User: The target is a winged helix-turn-helix domain-containing protein from Planctomycetia.

Target sequence: MAKKTATVPCLTSIGETAGAIWRALSKNGPMTMTKLIKDLGEQRDQVMLGLGWLARENKIDIVEDKRSRVVSLT

Starting nanobody, numbered sequentially along the chain: QVQLQESGGGLVQAGGSLRLSCAVSGSIDDVDSLDWYRQAPGKQRELVASLNDGGRTDYADSVKGRFTITRDNAKNTVYLQMNSLKPEDTAVYYCHALGDGIISSGSADHYWGQGTQVTVSS

In silico complex, binder last:
Amino acid sequence: MAKKTATVPCLTSIGETAGAIWRALSKNGPMTMTKLIKDLGEQRDQVMLGLGWLARENKIDIVEDKRSRVVSLT
Amino acid sequence: QVQLQESGGGLVQAGGSLRLSCAVSGSIDDVDSLDWYRQAPGKQRELVASLNDGGRTDYADSVKGRFTITRDNAKNTVYLQMNSLKPEDTAVYYCHALGDGIISSGSADHYWGQGTQVTVSS
Repeated sequence: MAKKTATVPCLTSIGETAGAIWRALSKNGPMTMTKLIKDLGEQRDQVMLGLGWLARENKIDIVEDKRSRVVSLT
Repeated sequence: QVQLQESGGGLVQAGGSLRLSCAVSGSIDDVDSLDWYRQAPGKQRELVASLNDGGRTDYADSVKGRFTITRDNAKNTVYLQMNSLKPEDTAVYYCHALGDGIISSGSADHYWGQGTQVTVSS
């Protein structure tokens, strides 16, 4: 491997965030989106990518009403 | 943990406009929504406008098309732009925040400002 930089591939980084989200939901049960993002301590955009990963895999539900978004495991 | 301070209320003639401001301090990242309520004399407090953490807005039917809720993240301030005001809009207007949470751990926290009087004269 010519490249030794610590650049993490996009899919690896998103997969790690998805794993962190899954673990938080497994531990706490359903969480509001803002609580989930705060507890993970990652940037909001990165958390959204991880949620997209889990949603594509049918592992989460997101329910939105006028004042909240709640994330839960299926 | 969240503190809310309204300003911008006052007396305005029917057909006029007014902008309310709500300065938000404390743990602003810990709220699911920022909202405006109002309470007219002898009436129950009613939700006027809401803005969730994803940017979705919702309005009471009586104010749709006339009122707009917006947020300035740099200033930690939420606004209620009120156009085409009517005497029936006369009320104390309250800024409100709905706290975030883990659903199984109980009811969400509610944070209220002190209220600001809006009076619309004919």

Reply: All structures and binding effects here are model predictions, and experiments might show something different.

User: What happens to binding if we give the nanobody Asp32Gln, Gly101Tyr and Ile102Asp?

Reply: Predicted binding gets much weaker, with no reliable pose. In the starting design, Asp32 hydrogen-bonds to target Thr32 and Thr34, Gly101 pairs backbones with target Thr32, and Ile102 rests against target Asn28, Met31 and Lys35. Putting a charge beside that methionine may be costly, though any of the swaps could be responsible.

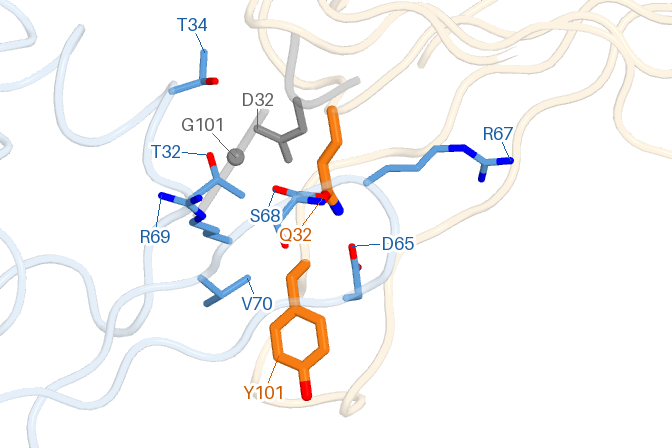
Asp32Gln and Gly101Tyr near target Thr32, Thr34 and Ser68, with old side chains gray, new ones orange and target residues blue. In every panel, a dashed line is a polar contact in that particular model; only those that persist from model to model count as bonds in the text.

User: Tell me whether the Asp32Trp, Asn52Tyr, Ile103Tyr variant gains or loses affinity.

Reply: It loses a great deal of predicted affinity, and its placement is uncertain. Asn52 normally hydrogen-bonds to target Glu64 and the Asp65 backbone, while Ile103 lies against target Pro30 and Val70. Large aromatic rings may not fit these sites or the polar one around Asp32.

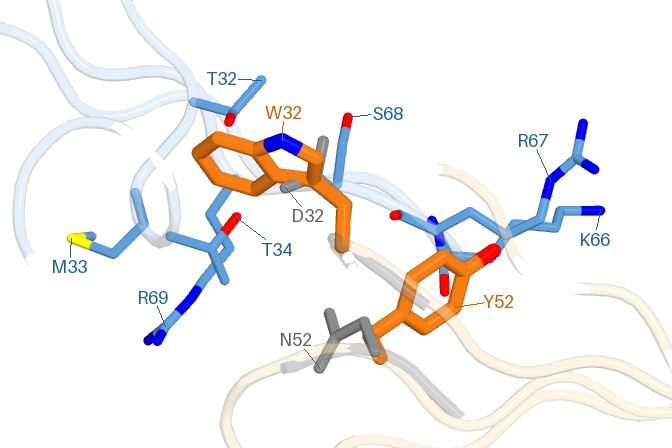
Asp32Trp and Asn52Tyr, overlaid on the earlier pose, near target Thr32, Thr34 and Arg67.

User: Up, down, or flat: binding after Gly54Thr and Ser104Trp?

Reply: Far down in the prediction, without a dependable pose. Gly54 only grazes target Arg69, and Ser104 grazes target Asn28, so lost contacts explain little. Added bulk or reduced loop flexibility might matter.

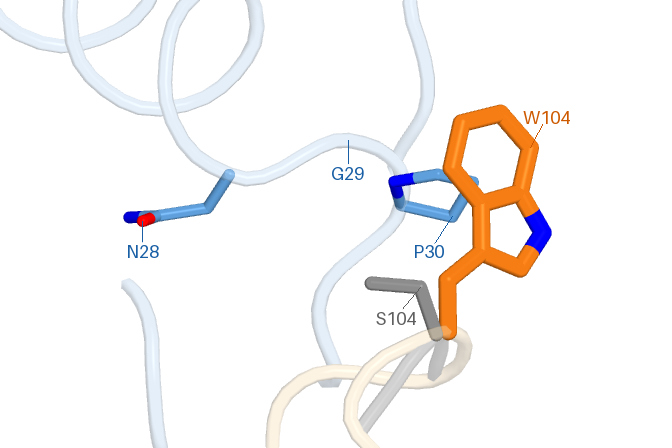
Ser104Trp beside target Asn28, Gly29 and Pro30.

User: Does the Asp32His, Asp100Tyr variant bind less well than the incumbent?

Reply: Yes, far less well by prediction, and no convincing complex forms. Asp100 sits against target Thr34 and Lys35, and Asp32 also reaches that threonine. Replacing both small acids with rings could crowd this patch.

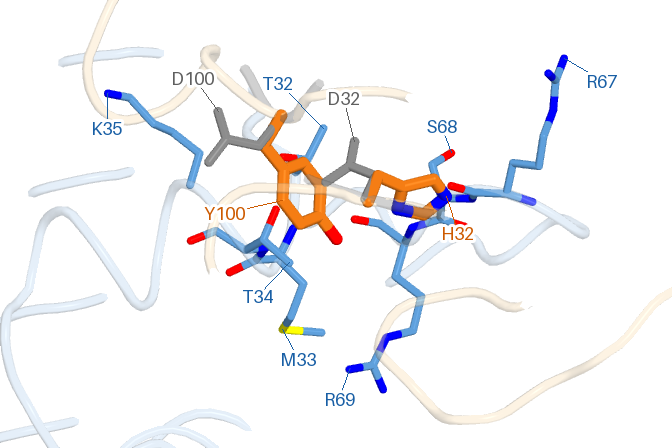
Asp32His and Asp100Tyr, overlaid on the earlier pose, near target Thr32, Thr34 and Lys35.

User: True or false: the Ser33Glu, Ile102Tyr variant would outperform the incumbent.

Reply: False, it is expected to underperform badly, with its position unresolved. Ser33 touches target Arg67, so glutamate looks electrostatically attractive, but it needs more room. Tyrosine may likewise be too large for Ile102's place against target Met31.

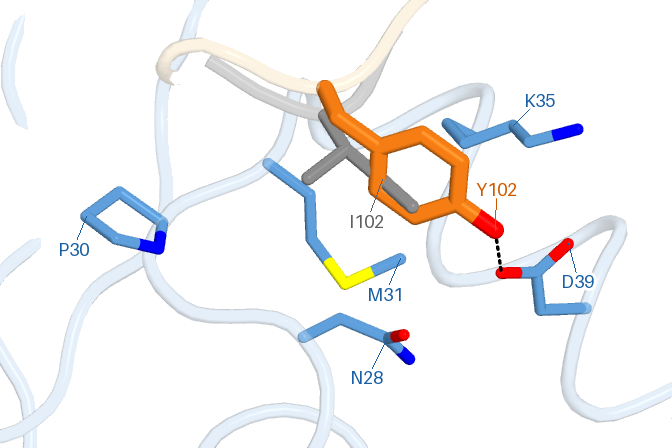
Ile102Tyr beside target Asn28, Met31 and Lys35.

User: What happens to binding with Asn52Thr and Ile102Val?

Reply: Computed binding falls sharply, leaving no trustworthy pose. Threonine may not reach target Glu64 as Asn52 does, and valine offers target Met31 one carbon fewer than isoleucine. Even modest changes can apparently unsettle this interface.

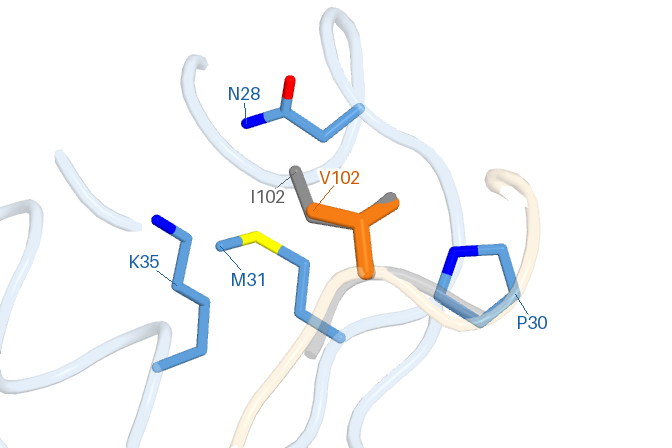
Ile102Val beside target Asn28, Met31 and Lys35.

User: Does the Asp32Ile, Asp53Asn variant gain or lose affinity?

Reply: Modelled affinity drops steeply, and the docking is uncertain. Asp53 forms salt bridges with target Arg44 and Arg69, which neutral asparagine cannot keep. Isoleucine also lacks the oxygens that Asp32 offers the target's threonines, so both swaps plausibly contribute.

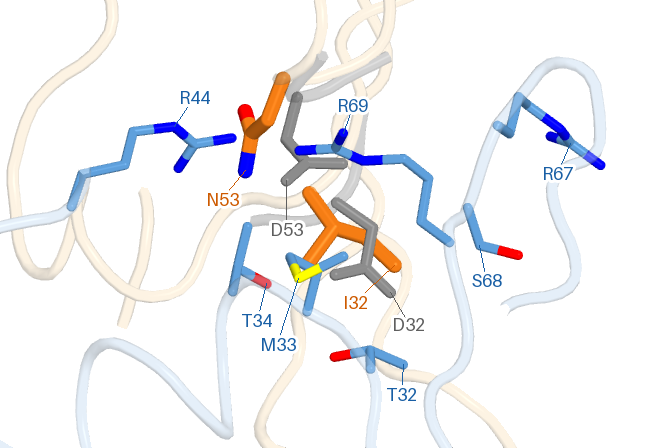
Asp32Ile and Asp53Asn, overlaid on the earlier pose, near target Thr32, Thr34, Arg44 and Arg69.

User: Up, down, or flat after Arg56Ser and Asp100Gly?

Reply: Up in the prediction, making this the incumbent. Arg56 only brushes target Glu64, Asp65 and Lys66, whereas Ser56 hydrogen-bonds to that glutamate. Gly100 gives up Asp100's packing against target Thr34 and Lys35. Meanwhile, binder Asp30 gains packing and a backbone hydrogen bond with target Thr34, and binder Asp32 bonds to target Ser68. Smaller side chains may let the loops settle, but the credit belongs to the pair.

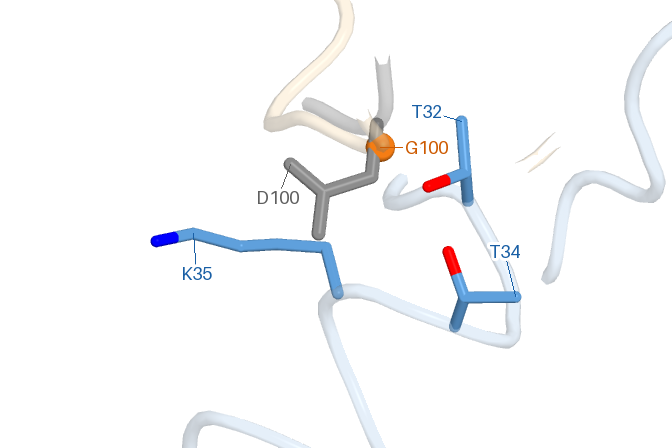
Asp100Gly near target Thr32, Thr34 and Lys35.

User: Does the Ser33Ala, Ser56Arg, Ile103Pro variant bind less well than the incumbent?

Reply: Yes, predicted binding is much poorer, with no credible pose. Ser33 loses its hydroxyl beside target Arg67, and the serine bonding to target Glu64 is gone. Ile103 pairs backbones with target Pro30, and proline, lacking an amide hydrogen, could disrupt that pairing.

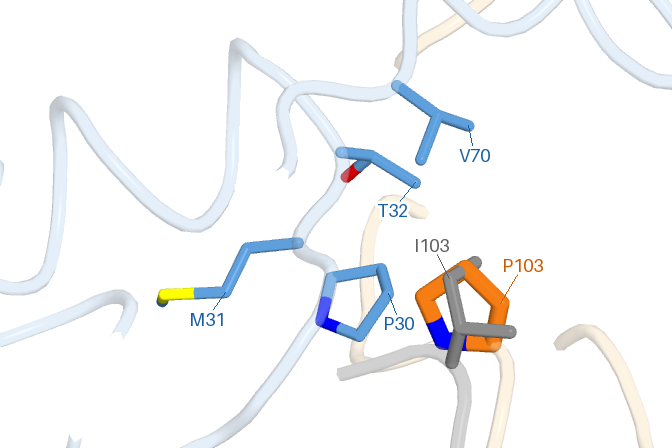
Ile103Pro near target Pro30, Met31 and Val70.

User: True or false: Ser33Asp, Ser50Arg and Gly54Ser together would beat the incumbent.

Reply: False, the variant is predicted to fall far behind, and it docks unreliably. Ser33 and Ser50 both touch target Arg67, so a new arginine could crowd and repel it despite the added acid. Gly54's faint contact with target Arg69 says little about that swap.

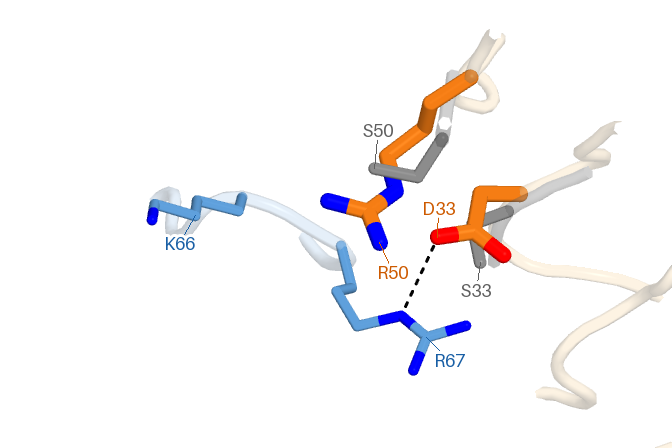
Ser50Arg and Ser33Asp near target Lys66 and Arg67.

User: What happens to binding if we go with Ser27Glu and Asp35Trp?

Reply: It is expected to weaken greatly, and no clear pose emerges. Ser27 has no steady target contact. Asp35 only skims target Arg67 here, but tryptophan would replace a complementary charge with a bulky ring, making it the likelier cause.

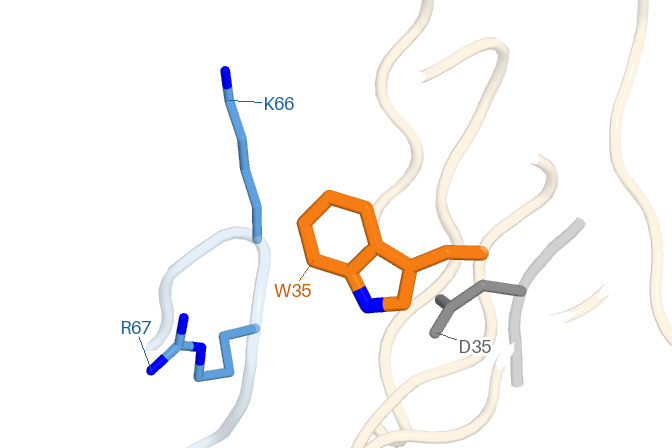
Asp35Trp near target Lys66 and Arg67.

User: Tell me whether the Asn52Ile, Leu98Met, Gly101Arg variant gains or loses affinity.

Reply: It gains a great deal of predicted affinity and becomes the incumbent. Ile52 trades a hydrogen bond to target Glu64 for packing against target Glu64, Arg67 and Ser68, plausibly exploiting their nonpolar carbons. Met98 leans on target Arg67, as leucine did. Arg101 keeps glycine's backbone bonds to target Thr32, while adding packing there and a hydrogen bond to target Ser68.

Elsewhere, binder Asp53 gains a backbone hydrogen bond with target Arg69. Binder Asp30 and Ser50 lose packing, and binder Asp58 loses its salt bridge to target Lys66. No single swap can claim the improvement.

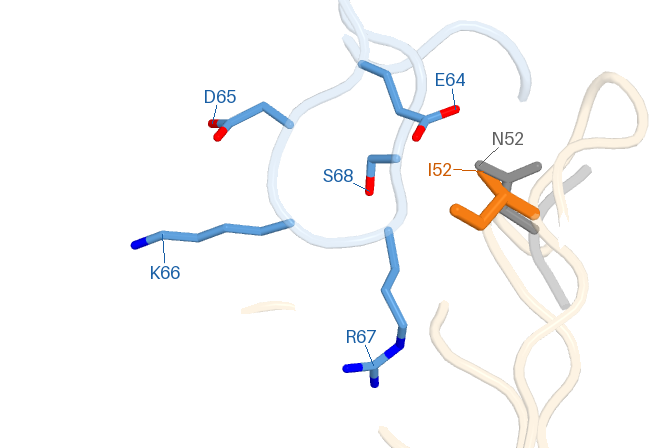
Asn52Ile beside target Glu64, Arg67 and Ser68.

User: Up, down, or flat: binding after Ile52Pro and Gly100His?

Reply: Well down, by prediction, with the pose in doubt. Proline could distort CDR2 and sacrifice Ile52's packing on target Arg67. Histidine adds bulk where Gly100 just skims target Thr32, Thr34 and Lys35.

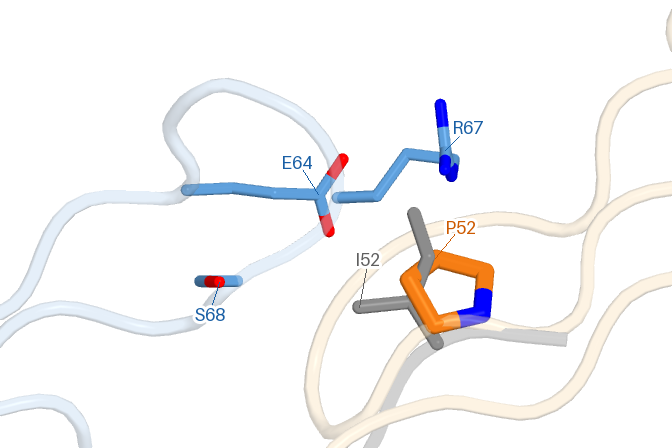
Ile52Pro, overlaid on the earlier pose, near target Glu64, Arg67 and Ser68.

User: Does the Ser33Ala, Ile52Asn variant bind less well than the incumbent?

Reply: Yes, less well in the model. Asn52 hydrogen-bonds to target Glu64 and the Asp65 backbone but lacks isoleucine's broader packing. Ala33 sits closer to target Arg67, and binder Asp58 meets target Lys66. However, binder Asp32, Tyr37 and Asp53 lose hydrogen bonds to target Ser68, Arg67 and Arg69, respectively. This suggests isoleucine seats the binder better, although Ser33Ala clouds the comparison.

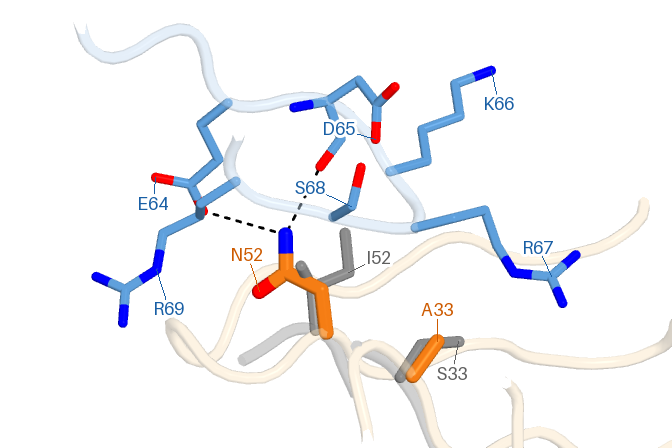
Ile52Asn and Ser33Ala near target Glu64, Asp65 and Arg67.

User: True or false: the Asp29Glu, Ser50Ala, Asp53Ser variant would outperform the incumbent.

Reply: False, its computed binding is far weaker. Ser53 keeps the backbone hydrogen bond with target Arg69 but loses the salt bridges to target Arg44 and Arg69 and the packing on target Thr34. Glu29 and Ala50 make only glancing contacts, like their predecessors. Binder Ile52 picks up target Lys66, while binder Asp32 loses its bond to target Ser68. The missing charge at binder position 53 seems the likeliest cause.

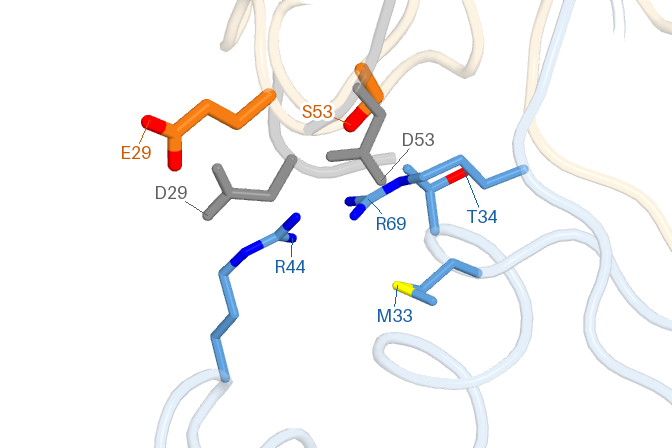
Asp53Ser and Asp29Glu near target Thr34, Arg44 and Arg69.

User: What happens to binding with Asp35Ser and Asp53Thr?

Reply: Predicted binding declines severely, and the binder has no settled position. In the incumbent, Asp35 forms a salt bridge with target Arg67, and Asp53 bridges target Arg44 and Arg69. Neutral hydroxyls probably cannot replace those charge pairs.

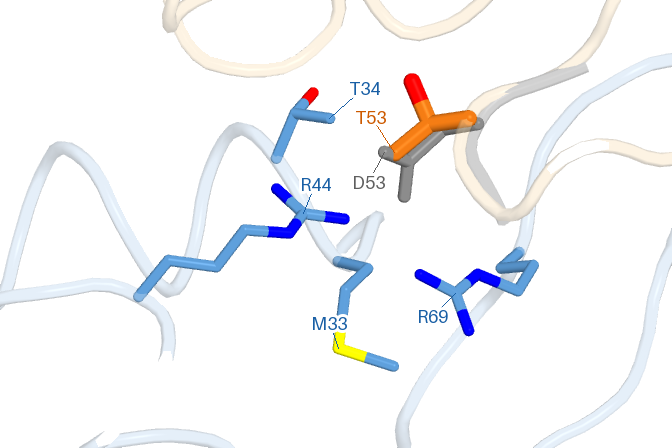
Asp53Thr, overlaid on the earlier pose, near target Thr34, Arg44 and Arg69.

User: Does the Ser33Phe, Asp35Gly, Gly100Leu variant gain or lose affinity?

Reply: It loses heavily in modelled affinity, with no believable pose. Glycine removes Asp35's salt bridge to target Arg67. Phenylalanine could crowd that arginine, which Ser33 only brushes, and leucine may be too big beside target Thr34 and Lys35.

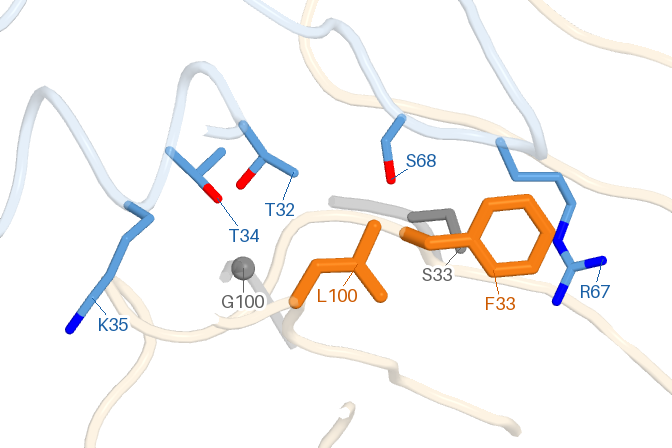
Gly100Leu and Ser33Phe, overlaid on the earlier pose, near target Thr34, Lys35 and Arg67.

User: Up, down, or flat after Gly100Asp and Arg101Val?

Reply: Sharply down, as predicted by the model, and the arrangement is uncertain. Valine cannot make Arg101's hydrogen bond to target Ser68, and its branching might disturb backbone pairing with target Thr32. Asp100 is accommodated in the starting design, so its return alone is a less convincing explanation.

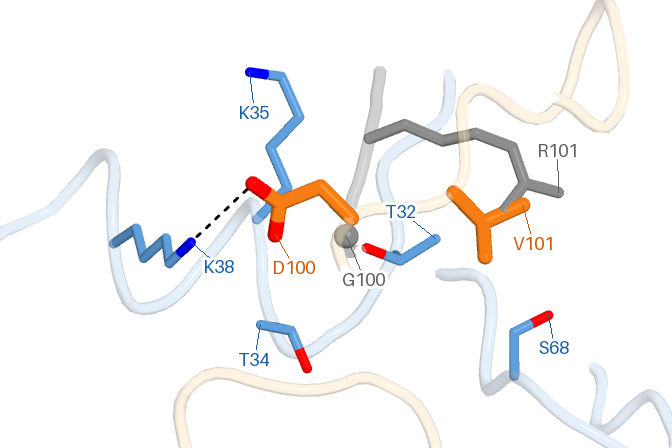
Arg101Val and Gly100Asp near target Thr32, Lys35 and Ser68.

User: Does the Ser33Asp, Asp35Lys, Arg101Asn variant bind less well than the incumbent?

Reply: Yes, much less well in the prediction, without a secure pose. Lysine puts a like charge where Asp35 pairs with target Arg67, and an acid replacing Ser33 evidently cannot rescue the combination. Asparagine may also be too short to reach target Ser68 as Arg101 does.

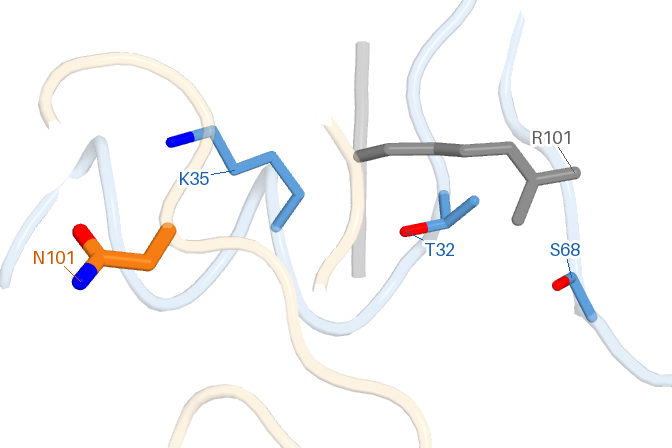
Arg101Asn, overlaid on the earlier pose, near target Thr32, Lys35 and Ser68.

User: Which design comes out best, and what does this target want?

Reply: The best carries Asn52Ile, Arg56Ser, Leu98Met, Asp100Gly and Gly101Arg. Its predicted binding is far better than the start's, and its modelled interface is confident.

Final sequence: QVQLQESGGGLVQAGGSLRLSCAVSGSIDDVDSLDWYRQAPGKQRELVASLIDGGSTDYADSVKGRFTITRDNAKNTVYLQMNSLKPEDTAVYYCHAMGGRIISSGSADHYWGQGTQVTVSS

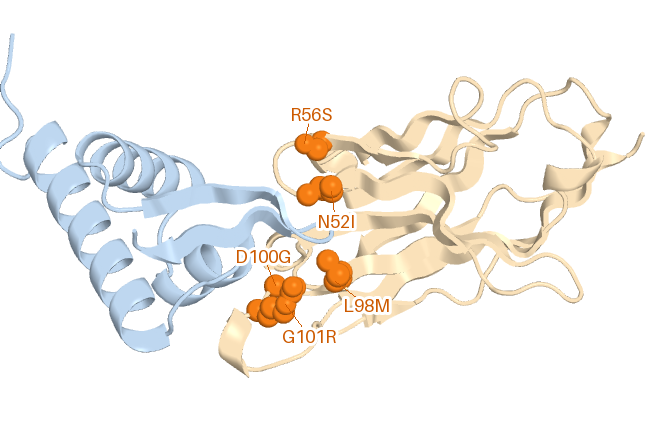
The final complex, with the target pale blue, the binder pale orange and side chains that differ from the start as orange spheres.

The predictions favor acids facing the target's arginines: binder Asp53 for Arg44 and Arg69, and binder Asp35 for Arg67. Around target Arg67, they also favor nonpolar packing from binder Ile52 and Met98 and a hydrogen bond from binder Tyr37. Small polar side chains suit binder positions 32 and 56, with aspartate bonding to target Thr32, Thr34 and Ser68, and serine to target Glu64.

In CDR3, they favor tiny Gly100, a long Arg101 reaching target Ser68, and isoleucines at 102 and 103 against target Met31, Pro30 and Val70, with backbone pairing to target Thr32 and Pro30 intact.

Because the swaps always come in groups, individual preferences remain inferences. The predictions argue against removing the acids at binder positions 32, 35 and 53, adding positive charge beside target Arg67, placing proline at binder positions 52 or 103, or forcing bulky rings into the contact loops.